The target is the PRC barrel domain of ribosome maturation factor RimM from Dehalococcoides mccartyi.

Target sequence: KGVYYDFQLIGLEVTDLSGNRIGQIKEILHMPSNDIYVSSYGAKEALIPAVKDVVKEINLQKGQVIIDPIPGL

Starting nanobody binder, numbered sequentially along the chain: EVQLVESGGGLVQAGGSLRLSCAASGFTGRIDLMTWYRQAPGKEREWVAAITRDGIPFYADSVKGRFTISRDNSKNTVYLQMNSLKPEDTAVYYCNVVTLSREGKGKEYWGQGTQVTVSS

This is the structural model for those sequences.
């Protein structure tokens, strides 16, 4: 049920719902509360909560994770 | 010593607003992710909203458009502005902080919680 090993997720490109590139997963933090994807884009890092309302799709064939970081304004 | 202190909870009528604060102290490094969770009686704890060090916000579908998360890095404080409150928002709200060490190890810290009660 959406269970993935770290090696399957590391290297996936992270995009928002509009297709904007957020970064690439370099690490997964396994916290008691929920997993957190560490995404890098250049020198920037973003910690993305791996919860159902944030991570909308994981597509291993395309190498992509789609997230919803900002509600539309 | 690491401490997270929530405040701003209370009783409000449906449609009203509250602003929660979580003040973080005792951290010697950066705070990489600040998160609000909530837990209603008899229910599992629910993830509500989070904000990254760089200010990128995330929201649960149930609160989008009504809640706004923000942070003040000068005070190491995260805020949750809650508008258009519904009885379903009644819960104890908890602040959570995740830090990431230079070695890539994550640590998680919790506050004590603040009660929010929304009456109809």
């Amino acid at each position: 049920k959406g269970v993935y090993y770290d090696f399957q997720l590391i290297g996936l490109e992270v995009t928002d719902l509009s297709g904007n590139r957020i970064g690439q997963i370099k690490e997964i933090l396994h916290m008691p509360s929920n997993d957190i994807y560490v995404s890098s884009y250049g020198a920037k890092e973003a910690l993305i909560p791996a919860v159902k309302d944030v991570v909308k799709e994981i597509n291993l064939q395309k190498g992509q994770v789609i997230i919803d970081p900002i509600p539309g304004l | 010593e690491v401490q997270l202190v929530e405040s701003g909870g209370g009783l409000v009528q449906a449609g009203g607003s509250l602003r929660l604060s979580c003040a973080a102290s005792g951290f010697t490094g950066r705070i990489d992710l600040m998160t609000w969770y909530r837990q209603a009686p008899g229910k599992e704890r629910e993830w509500v909203a989070a904000i990254t060090r760089d200010g990128i916000p995330f929201y649960a579908d149930s609160v989008k458009g009504r809640f706004t998360i923000s942070r003040d890095n000068s005070k190491n404080t995260v805020y949750l502005q809650m508008n258009s409150l519904k009885p379903e928002d009644t819960a104890v709200y908890y602040c959570n902080v995740v830090t990431l060490s230079r070695e890539g190890k994550g640590k998680e810290y919790w506050g004590q919680g603040t009660q929010v009660t929304v009456s109809s």

All structures and effects on binding described here are computed predictions rather than measurements.

The first mutant, D32R/L33V/F58L, is a large regression from the starting design in predicted binding. In the starting binder, Asp32 and Leu33 of CDR1 rest against target Leu47, and Leu33 also meets target Ile36. Phe58 of CDR2 covers a hydrophobic patch formed by target Ile48, Pro49, Val54 and Pro69. The mutant cannot be placed reliably on the target, so there are no new contacts to interpret, and no single swap can be blamed. The starting design remains the parent sequence.

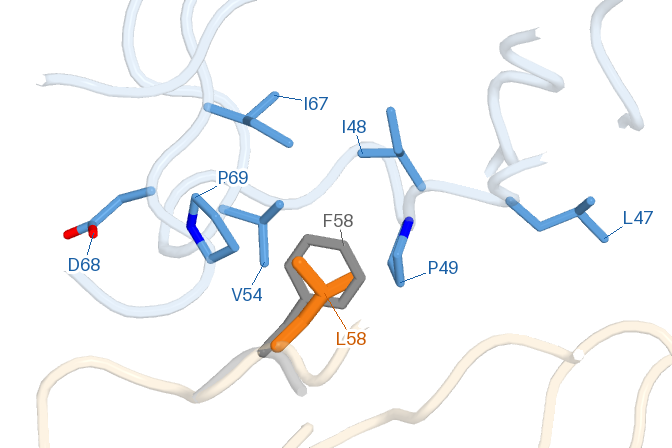
The F58L swap near target Ile48, Pro49, Val54 and Pro69, with the old side chain in gray, the new one in orange and target residues in blue. These views use one predicted model apiece and draw its polar contacts as dashes; only those that persist from model to model count as bonds in the text.

Under L100R, the interface is predicted to become stronger. Leu100, in the binder's CDR3, touches only target Leu29. Arginine keeps that contact, extends along target Val38 and Leu47, and forms salt bridges with target Glu27 and Glu45. A long aliphatic stem with a positive tip probably suits this hydrophobic surface edged by acidic residues. L100R enters the parent sequence.

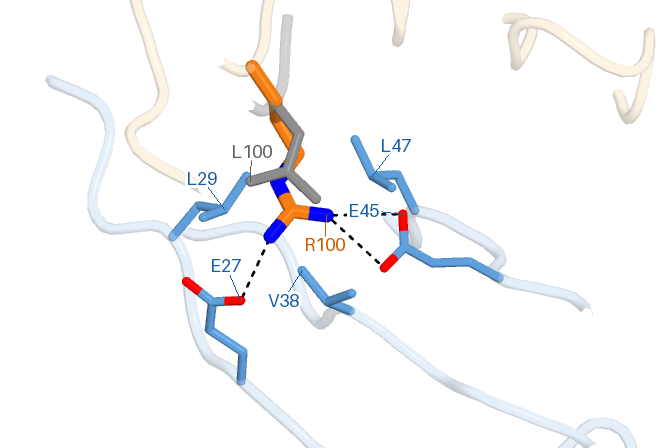
The L100R swap among target Glu27, Leu29, Val38, Glu45 and Leu47.

With F58N in the binder, predicted binding worsens. In the parent sequence, the Phe58 ring spans target Ile48, Pro49, Val54, Ile67 and Pro69, whereas asparagine reaches only Val54. Binder Arg100 also loses contact with target Val38 and Leu47. A small polar amide seems a poor cover for this broad nonpolar patch, and Phe58 stays.

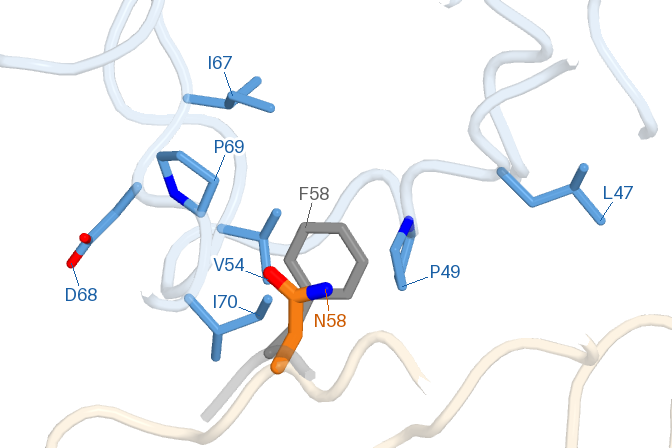
The F58N swap with target Pro49, Val54, Ile67 and Pro69.

The computed verdict on Y59F is essentially unchanged binding. Either ring at this CDR2 position lies against target Ile70, which suggests that the tyrosine hydroxyl contributes little. The parent sequence keeps Tyr59.

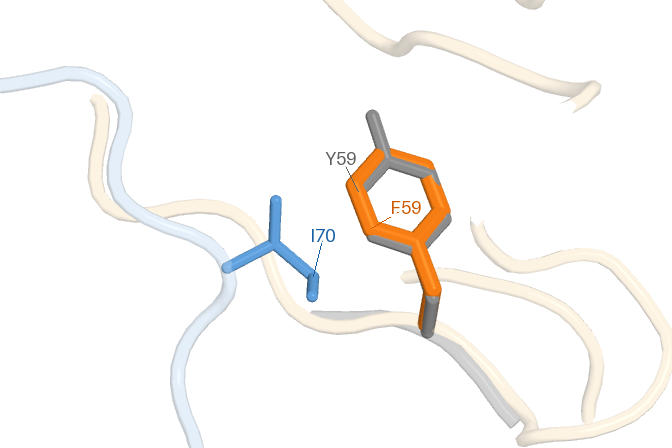
The Y59F swap beside target Ile70.

F58K/Y59D versus the parent sequence gives a large predicted advantage to the parent. Binder Lys58 touches target Val54, forms a salt bridge with target Asp68 and hydrogen-bonds to the backbones of target Asp53 and Asp68. However, it gives up most of the hydrophobic patch, while binder Asp59 loses the contact with target Ile70. The new polar bonds apparently cannot repay the loss of both rings, although the cost of each swap is not separable. Neither is kept.

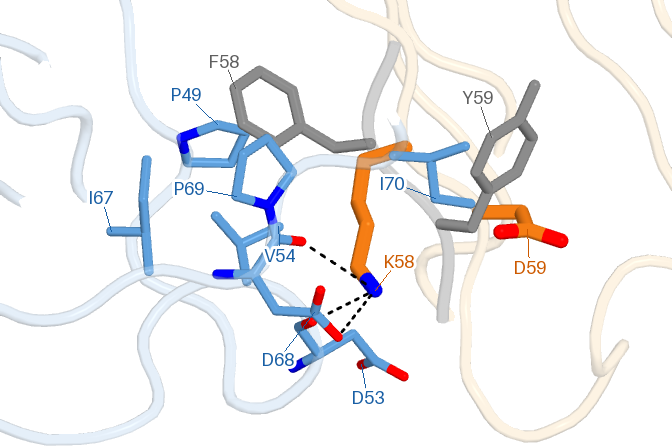
The F58K/Y59D swaps with target Asp53, Val54, Asp68 and Ile70.

The mutant E108D is a predicted regression from the parent sequence. Glu108 in CDR3 lies against target Met31 and Pro32 and hydrogen-bonds to both the side chain and backbone of target Ser33. Aspartate preserves the packing but loses the hydrogen bonds, and binder Arg100 slips off target Leu47. Since the charge is the same, the likely cause is reach: aspartate is one methylene shorter. Glu108 stays.

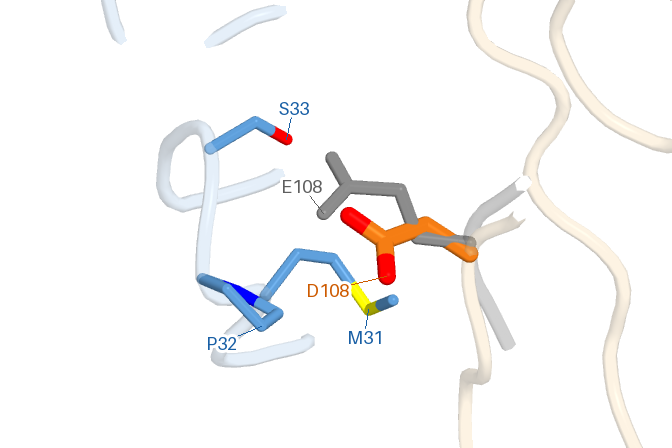
The E108D swap beside target Met31, Pro32 and Ser33.

Under I56V/Y59S/N96K, the interface is expected to become weaker. In CDR2, Val56 gains a contact with target Leu73, but Ser59 only grazes target Ile70, where tyrosine rests in the parent. In CDR3, Lys96 makes new hydrogen bonds to target Ser33 and Asn34, while the binder's framework Tyr37 loses its hold on Ser33. The lysine may simply displace an existing partner, though the individual effects are unresolved. The parent sequence is retained.

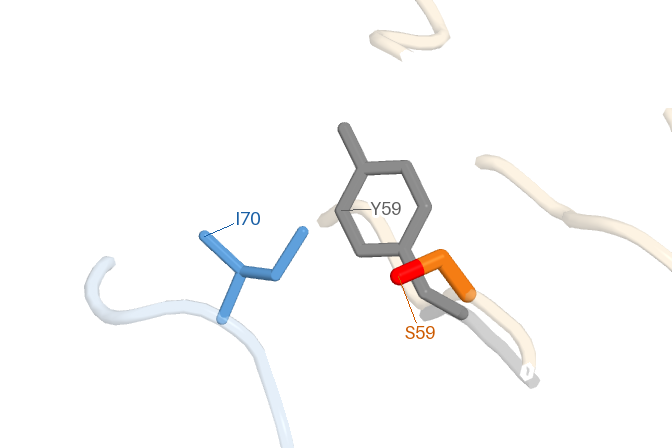
The Y59S swap beside target Ile70.

With F58Q/R100P/G106Y in the binder, modelled binding worsens sharply. Gln58 retains only target Val54 and Pro69 from the hydrophobic patch, and Pro100 loses all of arginine's salt bridges and packing. Tyr106 in CDR3 does reach target Leu29 and Leu47 and hydrogen-bonds to target Glu45. The losses at binder positions 58 and 100 plausibly outweigh these additions, and none of the swaps carries forward.

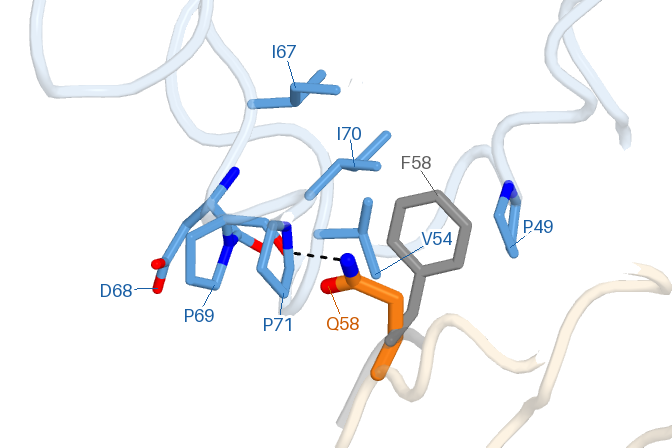
The F58Q swap with target Pro49, Val54, Ile67 and Pro69.

The predicted verdict on E103R/G104R is about the same binding. In CDR3, position 103 makes no lasting target contact with either side chain, and position 104 only brushes target Glu27 and Leu29 before and after. Extra positive charge seems to offer little when it finds no firm partner. The parent sequence stands.

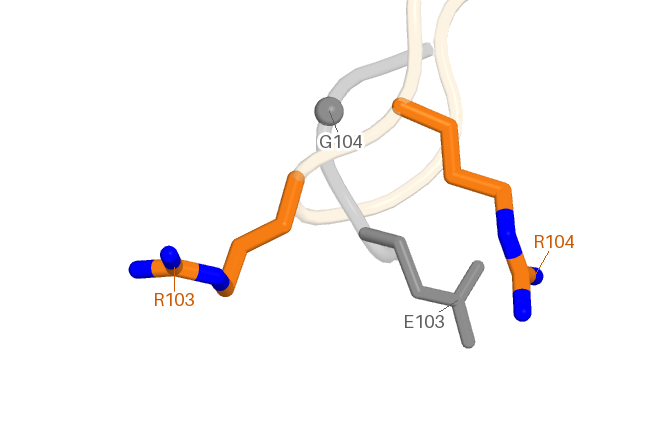
The E103R/G104R swaps, with the old binder overlaid on the new pose and no target residue near enough to draw.

R100K versus the parent sequence is roughly a tie in predicted binding. Lysine preserves the salt bridges to target Glu27 and Glu45 and the packing against target Leu29 and Val38, though it leaves target Leu47. The site appears to accept either long, positively charged side chain. Arg100 remains in the binder.

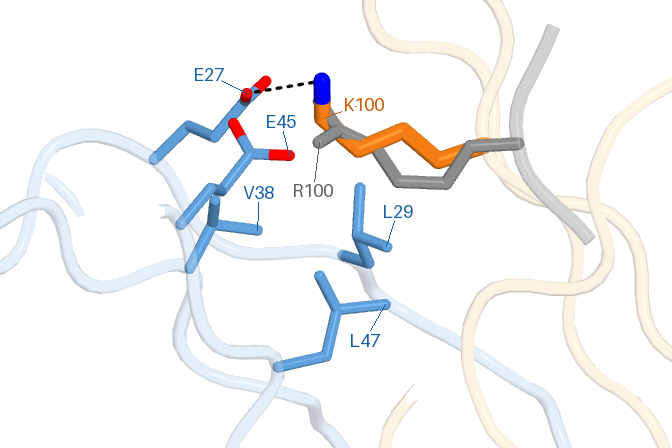
The R100K swap among target Glu27, Leu29, Val38, Glu45 and Leu47.

The mutant L33Q/I56V/G106E is a computed regression from the parent sequence. Binder Gln33 trades leucine's packing against target Ile36 and Leu47 for a hydrogen bond to the Leu47 backbone, and Val56 finds no stable partner. Binder Glu106 meets target Leu29 and Met31 but brings its negative charge close to target Glu27, while binder Arg100 loses some packing. Lost hydrophobic contact and charge repulsion could both contribute. These swaps are dropped.

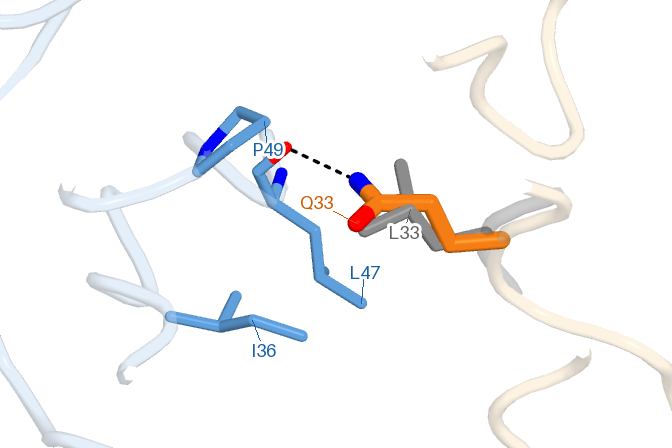
The L33Q swap with target Ile36, Leu47 and Pro49.

Under G29F/P57A, the modelled interface becomes stronger. Position 29 in CDR1 has no persistent target contact as glycine or phenylalanine. In CDR2, Pro57 rests on target Pro71, whereas Ala57 forms a backbone-to-backbone hydrogen bond with target Ile70, and binder Gly55 gains a similar bond with target Gly72. Proline lacks an amide hydrogen and restricts the backbone, so its removal may let the chains pair, although a contribution from G29F cannot be excluded. The gain comes even though binder Arg100 loses touch with target Glu27 and Val38. Both swaps enter the parent sequence.

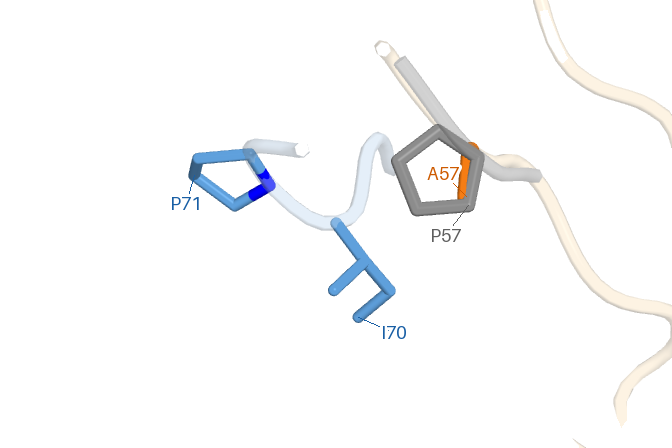
The P57A swap beside target Ile70 and Pro71.

With G104R alone in the binder, predicted binding holds steady. Glycine lies at the fringe of target Glu27 and Leu29, and arginine settles on no target residue. As before, a positive charge at this point in CDR3 yields no salt bridge, and the swap is not kept.

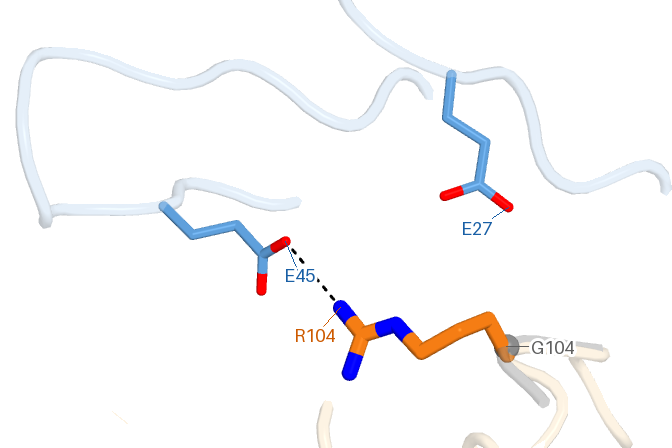
The G104R swap with target Glu27 and Glu45.

The computed verdict on I56L is little change in binding. Binder Ile56 skims target Ala46, Pro69, Ile70 and Gly72, while leucine settles against Pro69. Binder Phe58 also regains target Ile67, and Arg100 regains target Glu27 and Val38. The contacts do not explain why these additions bring no benefit. The parent sequence is unchanged.

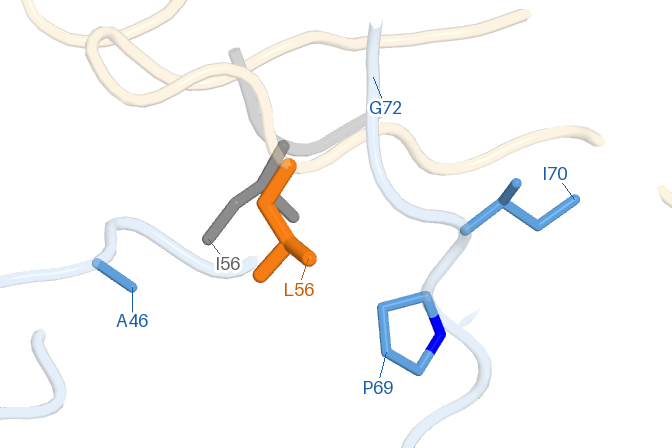
The I56L swap among target Ala46, Pro69, Ile70 and Gly72.

D32I versus the parent sequence gives the predicted advantage to the parent. Both side chains at this CDR1 position touch target Leu47. Elsewhere, binder Ile56 gains contact with target Tyr41, and Arg100 recovers its salt bridge with target Glu27. The contacts leave the decline unexplained, but a hydrophobic neighbor evidently does not guarantee that a hydrophobic swap will help. Asp32 stays.

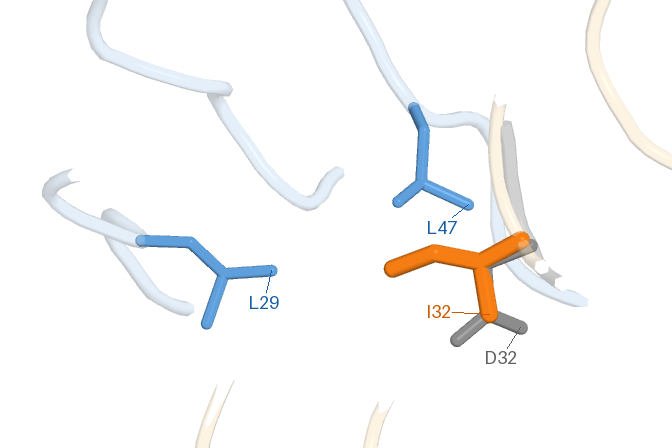
The D32I swap near target Leu29 and Leu47.

The mutant G55L/I56M/G106A is a predicted improvement on the parent sequence. In CDR2, Leu55 keeps the backbone hydrogen bond to target Gly72 and now packs against that residue, while flexible Met56 replaces glancing contacts with packing against target Ile22 and Pro69. In CDR3, Ala106 meets target Leu29 and Met31 without placing a negative charge near target Glu27. Added nonpolar contact around an intact interface probably accounts for the gain, though no swap can be credited alone. All three join the parent sequence.

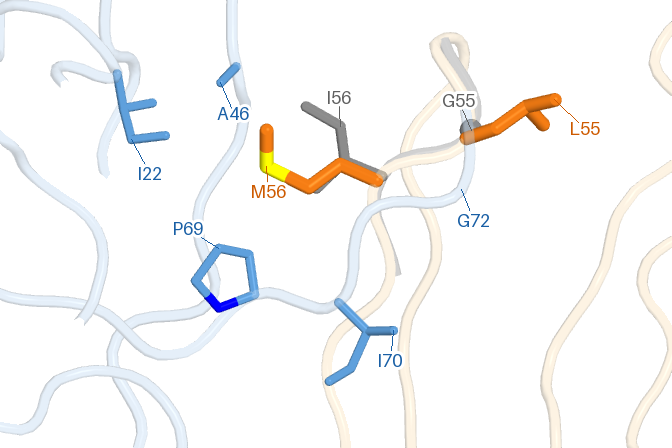
The G55L/I56M swaps with target Ile22, Pro69, Ile70 and Gly72.

Under V98Y, the interface is predicted to become weaker. Val98 in CDR3 sits against target Met31 and Ile36. Tyrosine keeps these contacts and extends to target Leu29 and Leu47, but binder Ala106 loses its contact with Leu29. The larger ring may crowd a surface that neighboring binder residues already cover. Val98 stays.

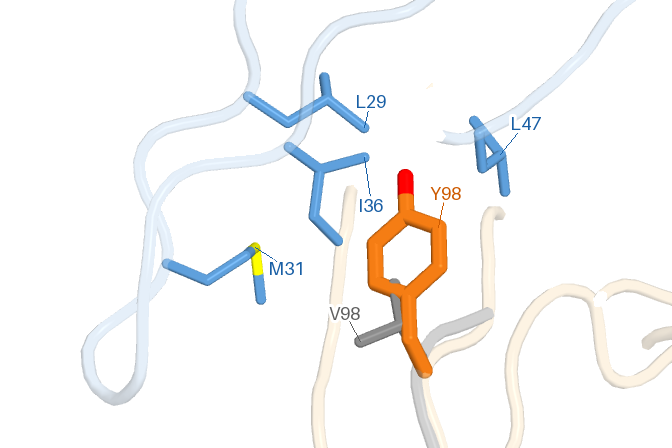
The V98Y swap among target Leu29, Met31, Ile36 and Leu47.

The best design overall carries G29F/G55L/I56M/P57A/L100R/G106A. It is predicted to bind far better than the starting nanobody, and its interface is modelled with confidence.

Final sequence: EVQLVESGGGLVQAGGSLRLSCAASGFTFRIDLMTWYRQAPGKEREWVAAITRDLMAFYADSVKGRFTISRDNSKNTVYLQMNSLKPEDTAVYYCNVVTRSREGKAKEYWGQGTQVTVSS

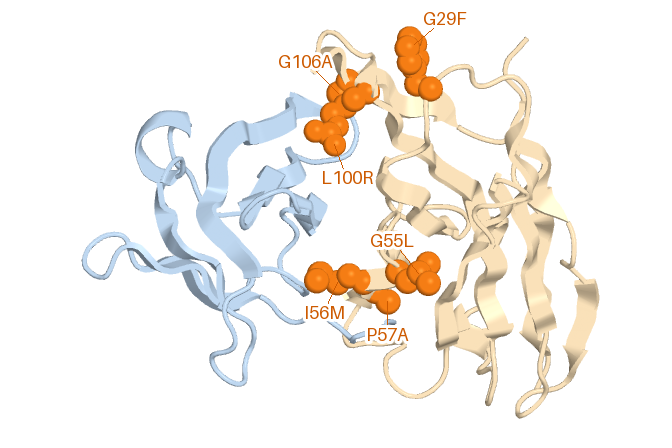
The final complex, with the target in pale blue, the binder in pale orange and side chains that differ from the start as orange spheres.

Against this target, the predictions favor a binder that covers the hydrophobic patch around target Pro49, Val54 and Pro69 with aromatic residues, supplied here by Phe58 and the untested framework Trp47. Nearby, either tyrosine or phenylalanine at binder position 59 serves against target Ile70. They also favor a CDR2 backbone that pairs with target Ile70 and Gly72, with alanine at position 57 and nonpolar side chains at 55 and 56, although these gains come from combined swaps.

In CDR3, the preferred residues are a long cation at position 100, lying across target Leu29 toward Glu45, and compact nonpolar side chains at 98 and, less certainly, 106. Glutamate at 108 has the reach to hydrogen-bond to target Ser33, which framework Tyr37 also engages. In CDR1, Asp32 and Leu33 fare better than the mutants that replace them.

The predictions disfavor a polar residue at binder position 58, a shorter acid at 108, a bulky tyrosine at 98 and isoleucine at 32, and they show no benefit from arginine at 103 and 104. Throughout, they discourage acquiring new contacts at the expense of the packing and hydrogen bonds already in place.